The target is a bacterial carrier domain-containing protein.

Target sequence: MKRLCSLVAETLGIDANAVGPKTGPGNPPKWDSLAHIQLVAVIEETYGVQMSTEEIVNLQCVSDIATLLQEKGASID

Starting nanobody, numbered sequentially along its chain: QVQLVESGGGLVQAGGSLRLSCAASGFTFRILLMGWYRQAPGKEREFVAAIIKRSGNTYYADSVKGRFTISRDNAKNTVYLQMNSLKPEDTAVYYCAVFAQDIYDPTKLYDYWGQGTQVTVSS

Folding the sequences together gives this model.
């Protein structure tokens, strides 16, 4: 979880302490459509997974990302 | 030394087409995404199109959907923007952009920008 939140924070250009499990698109506002695309690219490369368009659209928070990675067999630690 | 080399800009009449190219070289980082942004005089730089290197998924601004197509040649680290049905409102400097990740530290992320290529669409 801590590593995932750090990746989100770096992609958004915000303090890691501002990112938690409930953080998602639109909150903070810097998590806009482009940032979402950038974050997907970061996650896919870092964890060696591939997300479908449906999976990408349905991500609502950091916890959803963590759940999806575990379902794909990735270690989030 | 990282370089982004843009080409294909120019003057074209409304309804015409242009194809932009951007070749990326000198990267020791992992390229995640390549794309195009544009800036018209007196306006903020705006997103045009992007392609994810790993998946090939493409994304477009609403203003260009159906008219512009982004594509890639991963072997050459080159991205293309096919611009059809051009309008005077498309007149801008078009910038190639690369979003990249450090090979060893996944939290180190980098944005790279080309020098820009002018596209002018006359009525």
């Amino acid at each position: 979880m801590k590593r995932l939140c750090s990746l989100v924070a770096e992609t958004l250009g915000i303090d890691a302490n501002a990112v938690g499990p409930k953080t998602g698109p639109g909150n903070p506002p810097k998590w806009d459509s482009l940032a979402h695309i950038q974050l997907v690219a970061v996650i896919e490369e870092t964890y060696g997974v591939q997300m479908s368009t449906e999976e990408i659209v349905n991500l609502q928070c950091v916890s959803d990302i963590a759940t999806l990675l575990q379902e794909k067999g990735a270690s989030i630690d | 030394q990282v370089q982004l080399v843009e080409s294909g800009g120019g003057l074209v009449q409304a309804g015409g087409s242009l194809r932009l190219s951007c070749a990326a070289s000198g990267f020791t980082f992992r390229i995640l995404l390549m794309g195009w942004y544009r800036q018209a005089p007196g306006k903020e730089r705006e997103f045009v199109a992007a392609i994810i290197k790993r998946s090939g998924n493409t994304y477009y601004a609403d203003s260009v959907k159906g008219r512009f197509t982004i594509s890639r040649d991963n072997a050459k680290n080159t991205v293309y923007l096919q611009m059809n049905s051009l309008k005077p409102e498309d007149t801008a400097v078009y910038y190639c952009a690369v979003f990249a990740q450090d090979i060893y530290d996944p939290t180190k992320l980098y944005d790279y920008w080309g020098q820009g290529t002018q596209v002018t669409v006359s009525s």

Every structure and outcome here reflects how a prediction model sees the interface, and none comes from an experiment.

What happens with isoleucine in place of the binder's Leu109? This CDR3 leucine rests against the target's Glu10, Thr11 and Val42. The edit is predicted to be harmful, so the starting design remains the parent. Isoleucine keeps only Val42, probably because a side chain that branches closer to the backbone cannot span both target helices.

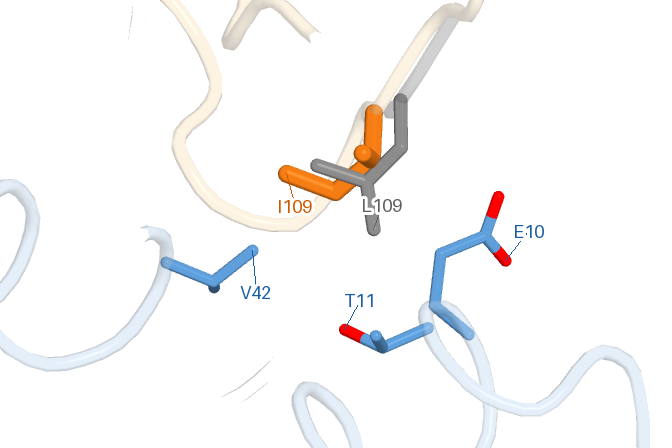
Isoleucine (orange, the new side chain) in place of Leu109 (gray, the old), with the target's Glu10, Thr11 and Val42 in blue. Here and below, any dashes link polar atoms that lie close in one sampled model; a bond that most other predictions lack is treated as absent in the text.

How does aspartate fare in place of Thr107, a CDR3 residue lying against the target's Glu10? It is predicted to be harmful and is dropped. The aspartate only grazes the target's Ser6, Leu7 and Glu10, and the binder's Pro106 loses touch with Leu7. Repulsion between the new carboxylate and Glu10 is a likely cause.

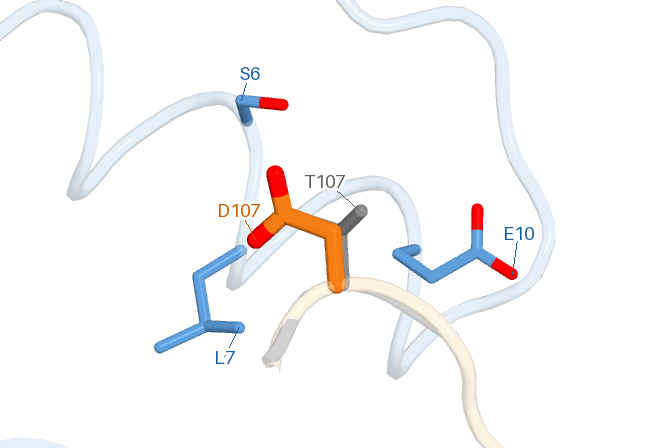
Aspartate in place of Thr107, with the target's Ser6, Leu7 and Glu10.

What about serine in place of Arg30? In CDR1, this arginine leans on the target's Glu45 and forms a salt bridge with it. The swap is predicted to be harmless, but with no gain the parent stays. Serine still touches Glu45 without the charge pairing, which suggests that this salt bridge contributes little.

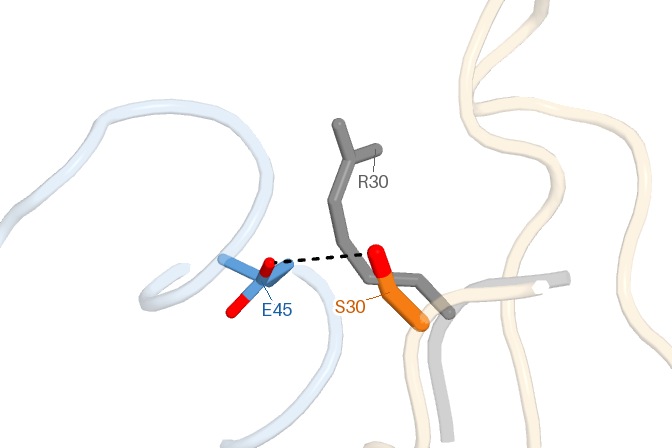
Serine in place of Arg30, beside the target's Glu45.

What does glycine do in place of the binder's Thr107, which touches the target's Glu10? Removing the side chain is predicted to be harmless, and the parent is unchanged. Glycine hardly meets the target's Leu7 and Glu10, while the binder's Pro106 loses Leu7 and its Leu109 loses Glu10. Threonine's packing seems dispensable, which points to charge as aspartate's problem.

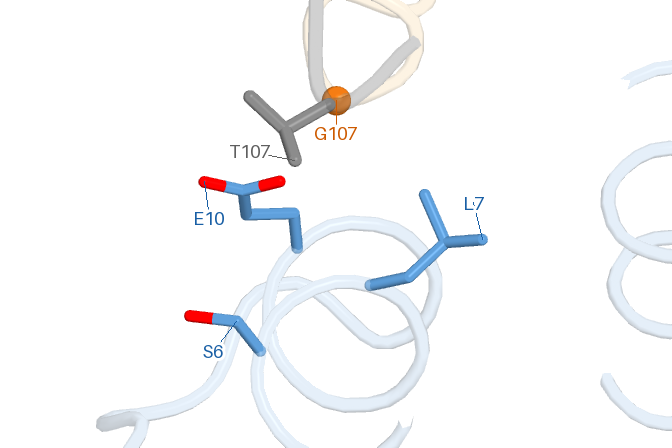
Glycine in place of Thr107, near the target's Ser6, Leu7 and Glu10.

How does the interface respond to valine in place of Leu32, a CDR1 residue touching the target's Ala41, Val42 and Glu45? The edit is predicted to be helpful, and this variant becomes the parent. Valine keeps Ala41 and Glu45 but gives up Val42. The binder's Leu33 now meets the target's Gln38, and the binder's Ser55 gains a backbone hydrogen bond to the target's Glu44 and contact with its Gln50. The binder's Pro106 loses the target's Leu7. A shorter side chain may let CDR1 and CDR2 settle closer to the target.

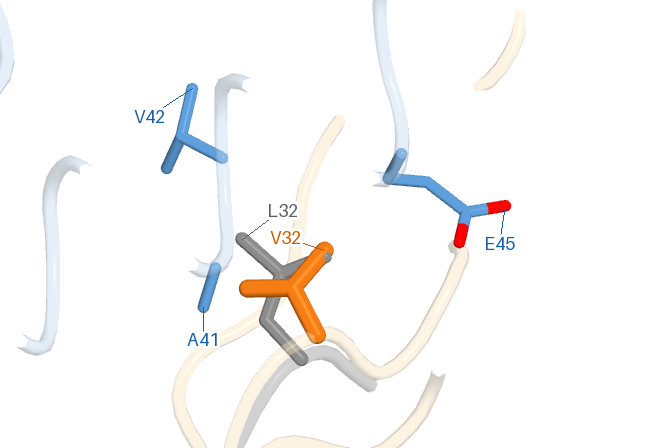
Valine in place of Leu32, with the target's Ala41, Val42 and Glu45.

With Val32 in the binder, what does isoleucine do in place of Leu109? In this parent, the leucine touches the target's Thr11 and Val42. The edit is predicted to be very harmful and is discarded. Isoleucine again holds only Val42, the binder's Phe99 loses that same residue, and the binder's Asn57 loses its hydrogen bond to the target's Thr53. Leucine's shape appears to matter in both backgrounds.

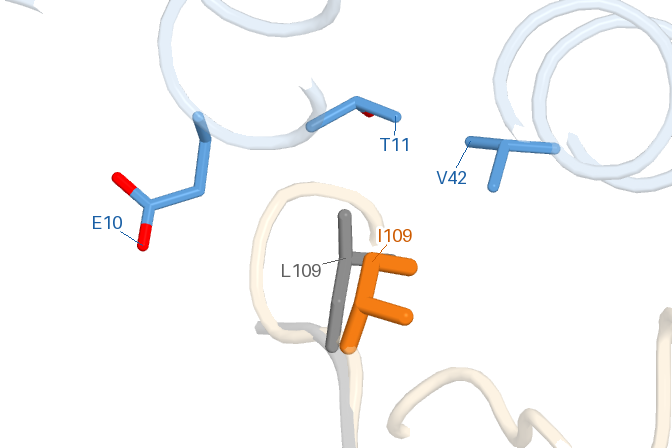
Isoleucine in place of Leu109, alongside the target's Glu10, Thr11 and Val42.

What comes of valine in place of Ala100, a CDR3 residue with no lasting contact with the target? The change is predicted to be harmless, and the parent keeps alanine. Valine finds no steady partner either, so its extra bulk presumably sits clear of the interface.

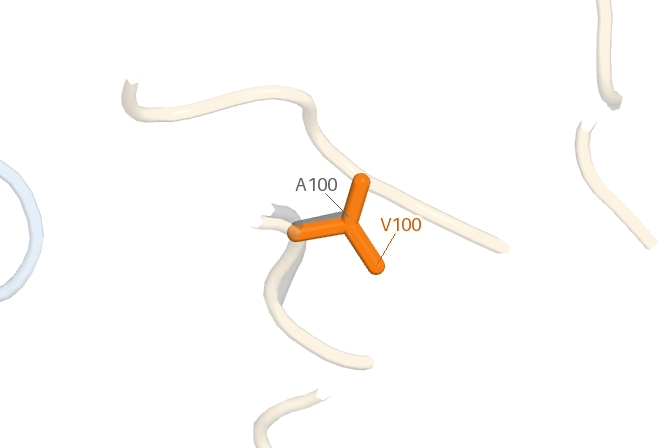
Valine in place of Ala100, with no target residue close enough to show.

And valine in place of Pro106, which sits in CDR3 against the target's Thr46? This is predicted to be harmless too, and is not adopted. Valine touches the target's Leu7 as well as Thr46, but the binder's Thr107 loses Leu7 and its Asn57 loses the bond to the target's Thr53. The gains and losses may simply cancel.

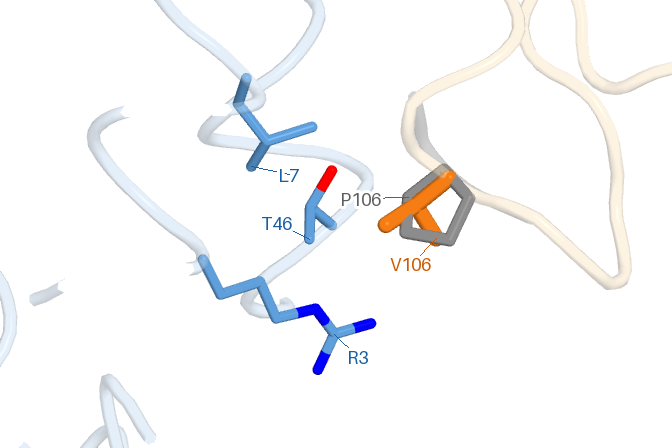
Valine in place of Pro106, with the target's Arg3, Leu7 and Thr46.

What follows from lysine in place of Ser55? This CDR2 serine hydrogen-bonds to the target's Glu44 through both backbone and side chain, and rests on the target's Gln50. Lysine is predicted to be very harmful, so serine stays. The variant has no reliably predicted pose, leaving no contacts to interpret. One possibility is that a long side chain cannot fit here, even with a charge that complements Glu44.

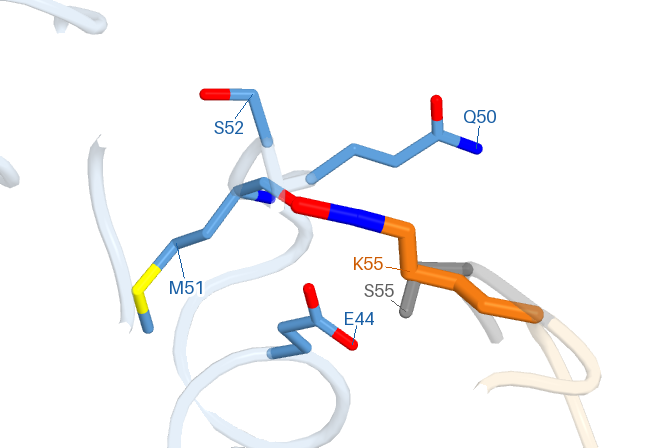
Lysine in place of Ser55, with the target's Glu44, Gln50, Met51 and Ser52.

How does threonine do in place of the binder's Arg30, the salt-bridge partner of the target's Glu45? The edit is predicted to be harmless and leaves the parent as it is. Threonine touches Glu45 without the bridge, while the binder's Asn57 loses its bond to the target's Thr53 and the binder's Thr107 leaves the target's Glu10. As with serine, a small polar residue seems sufficient.

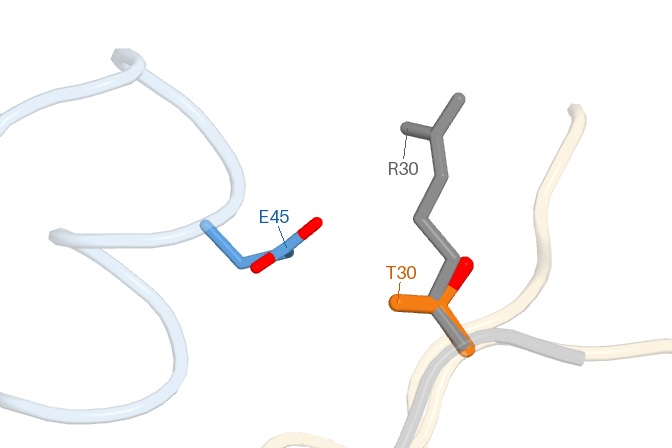
Threonine in place of Arg30, next to the target's Glu45.

What about tyrosine in place of the same Arg30, facing the target's Glu45? This one is predicted to be harmful and is set aside. Tyrosine still touches Glu45, but the salt bridge goes, as does the bond from the binder's Asn57 to the target's Thr53. Threonine loses both without penalty, so those contacts do not explain the difference. The ring's bulk might.

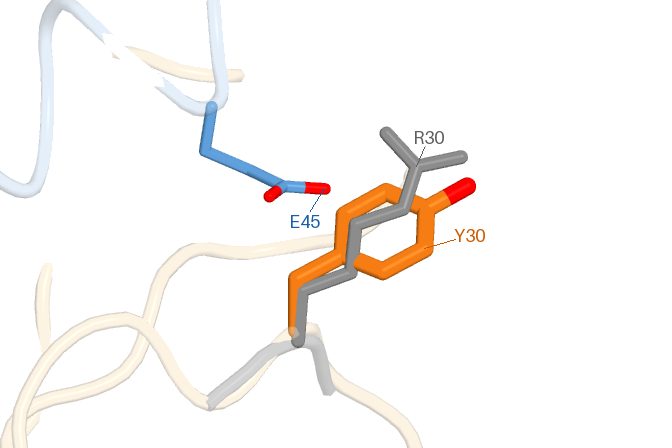
Tyrosine in place of Arg30, with the target's Glu45.

What is the effect of threonine in place of the binder's Ser55, which bonds to the target's Glu44 and touches its Gln50? The added methyl group is predicted to be very harmful, and the parent stands. Threonine keeps Gln50 but loses the hydrogen bonds to Glu44. The binder's Ile52 also leaves the target's Val40, while the binder's Arg54 and Asn57 lose their salt bridge and hydrogen bond to the target's Glu45 and Thr53, respectively. The framework's Phe47 gains the target's Ile37. Together with lysine, this suggests a tight site where extra bulk displaces CDR2.

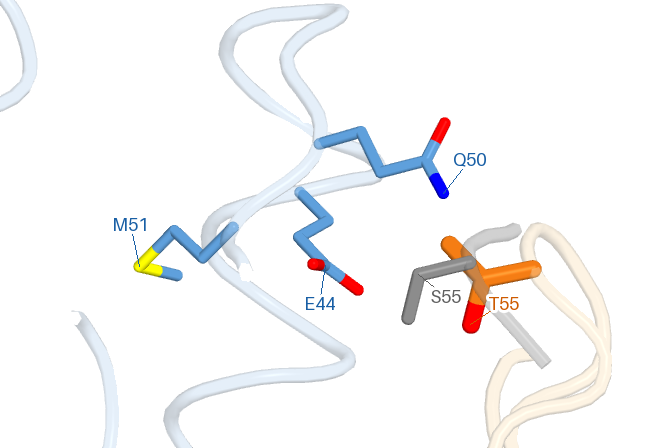
Threonine in place of Ser55, near the target's Glu44, Gln50 and Met51.

How does phenylalanine fare in place of Leu33? This CDR1 leucine lies against the target's Ile37, Gln38 and Ala41. The edit is predicted to be very harmful and is not kept. The ring holds Ile37 and Gln38 but loses Ala41. The binder's Arg54 no longer pairs with the target's Glu45, nor the binder's Asn57 with the target's Thr53. The larger side chain may prop the binder away from the helix.

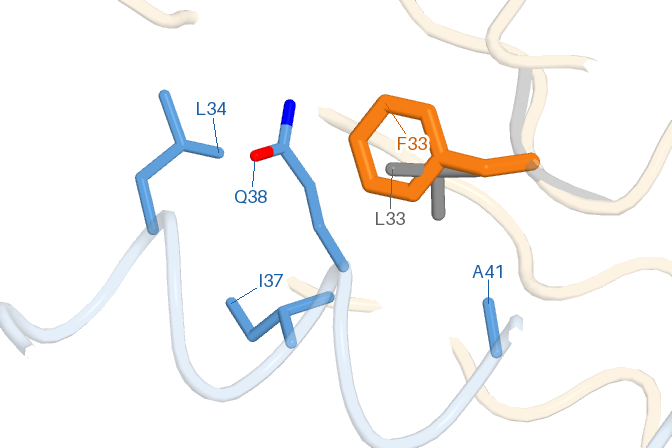
Phenylalanine in place of Leu33, with the target's Leu34, Ile37, Gln38 and Ala41.

What happens with phenylalanine in place of Asn57? In CDR2, this asparagine hydrogen-bonds to the target's Thr53 and Met51 backbone, and touches its Ile56. The swap is predicted to be helpful, giving a new parent with both Val32 and Phe57. The ring gives up the hydrogen bonds and lies against the target's Ile37, Thr53 and Ile56. The binder's Tyr59 gains the target's Ser33, while the binder's Leu33, Tyr37 and Ser55 lose the target's Ile37, Leu34 and Gln50, respectively. Covering this largely hydrophobic patch is probably worth more than polar bonds that compete with water.

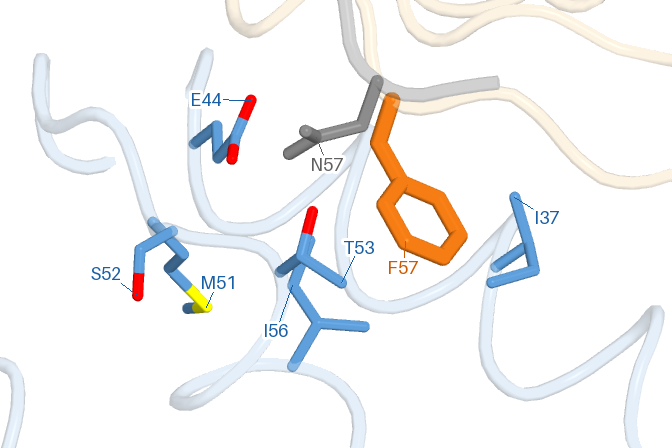
Phenylalanine in place of Asn57, with target residues including Ile37, Met51, Thr53 and Ile56.

What does asparagine do in place of the binder's Thr107, which now touches the target's Ser6 and Glu10? It is predicted to be harmless, and threonine remains. Asparagine hydrogen-bonds to Ser6 and stays against Glu10. Since it resembles aspartate without the charge, it supports the idea that repulsion is the hazard here.

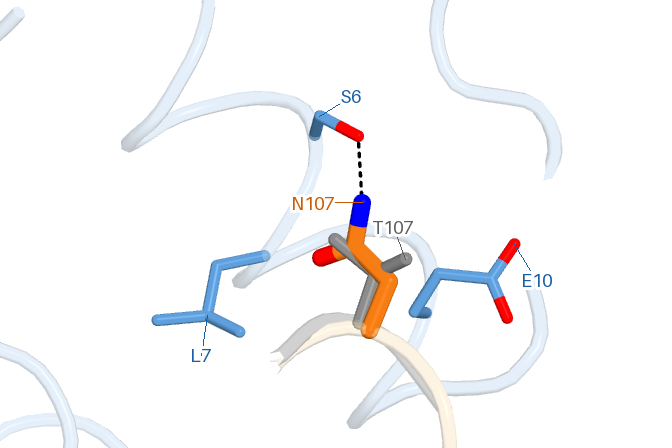
Asparagine in place of Thr107, beside the target's Ser6, Leu7 and Glu10.

How about histidine in place of Gln101, the CDR3 residue that hydrogen-bonds to the target's Thr46? Histidine is predicted to be harmful, so the parent is retained. It only brushes the target's Glu45 and Thr46, although the binder's Val32 and Arg54 gain packing against the target's Val42 and Glu45, respectively. The rigid ring probably cannot place a bonding group where flexible glutamine does.

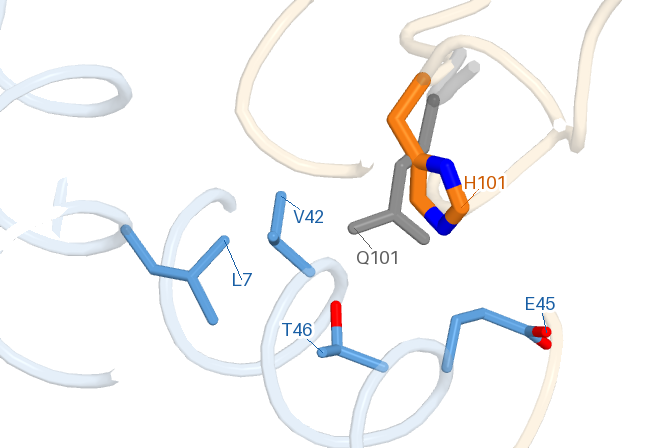
Histidine in place of Gln101, with the target's Leu7, Val42, Glu45 and Thr46.

What comes of methionine in place of Ile52? This CDR2 isoleucine covers the target's Ile37, Val40 and Ala41. The edit is predicted to be harmful and is dropped. Methionine keeps those partners and adds the target's Ile56. The binder's Leu33 and Tyr37 regain the target's Ile37 and Leu34, while the binder's Leu109 loses the target's Glu10. The contacts do not readily explain the result, though holding a flexible methionine still may carry a cost.

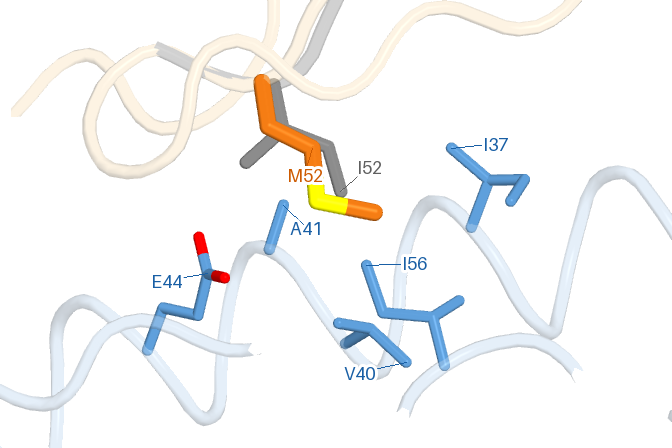
Methionine in place of Ile52, with the target's Ile37, Val40, Ala41, Glu44 and Ile56.

How does glutamine fare in place of Phe99, a CDR3 residue resting on the target's Gln38 and Val42? The change is predicted to be harmless, and the parent keeps phenylalanine. Glutamine scarcely reaches either partner. The binder's Tyr59 gains the target's Leu34, and the binder's Leu109 loses the target's Glu10. The ring apparently contributes less than its contacts suggest.

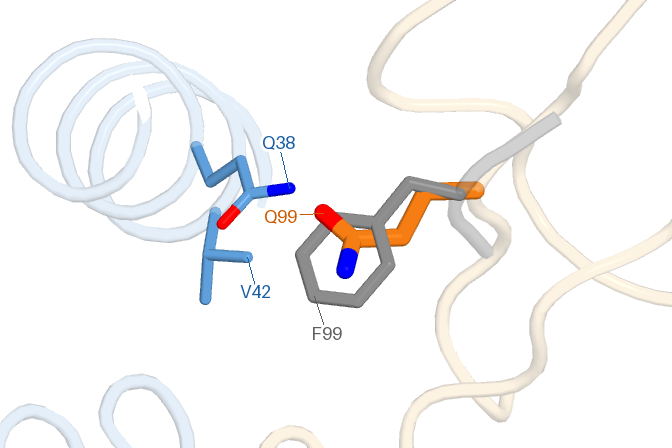
Glutamine in place of Phe99, near the target's Gln38 and Val42.

The best design carries valine in place of Leu32 and phenylalanine in place of Asn57. Together, these edits are predicted to be very helpful relative to the start, and the interface is modelled with confidence.

Final sequence: QVQLVESGGGLVQAGGSLRLSCAASGFTFRIVLMGWYRQAPGKEREFVAAIIKRSGFTYYADSVKGRFTISRDNAKNTVYLQMNSLKPEDTAVYYCAVFAQDIYDPTKLYDYWGQGTQVTVSS

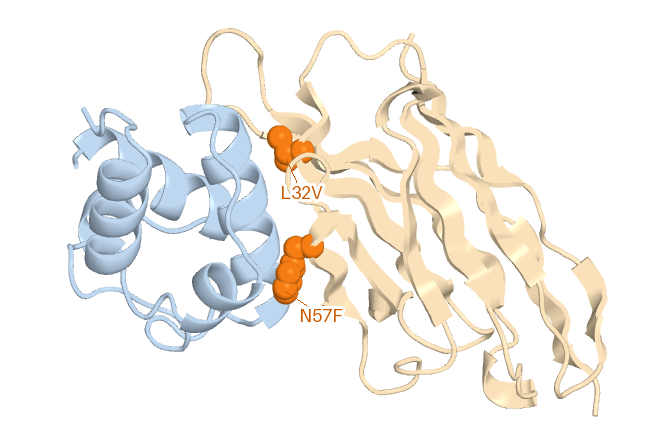
The final complex, with the target in pale blue, the binder in pale orange and the binder's Val32 and Phe57 side chains as orange spheres.

The predictions favor a binder that fits closely along the target helix running from Ser33 to Thr46, using modestly sized aliphatic side chains: valine at binder position 32, leucine at 33 and isoleucine at 52. Beside them, they favor an aromatic ring at 57 over the target's Ile37, Thr53 and Ile56, and leucine at 109 reaching from the target's Val42 to its Thr11.

The polar contacts that appear to count join the binder's Ser55 to the target's Glu44 and the binder's Gln101 to the target's Thr46. The salt bridge from the binder's Arg54 to the target's Glu45 may matter too, though no variant isolates it. Binder positions 30, 99, 100, 106 and 107 each tolerate some change.

In the binder, the predictions disfavor enlarging Ser55, aromatic rings at 30 or 33, methionine at 52, histidine at 101, isoleucine at 109, and a negative charge at 107 facing the target's Glu10.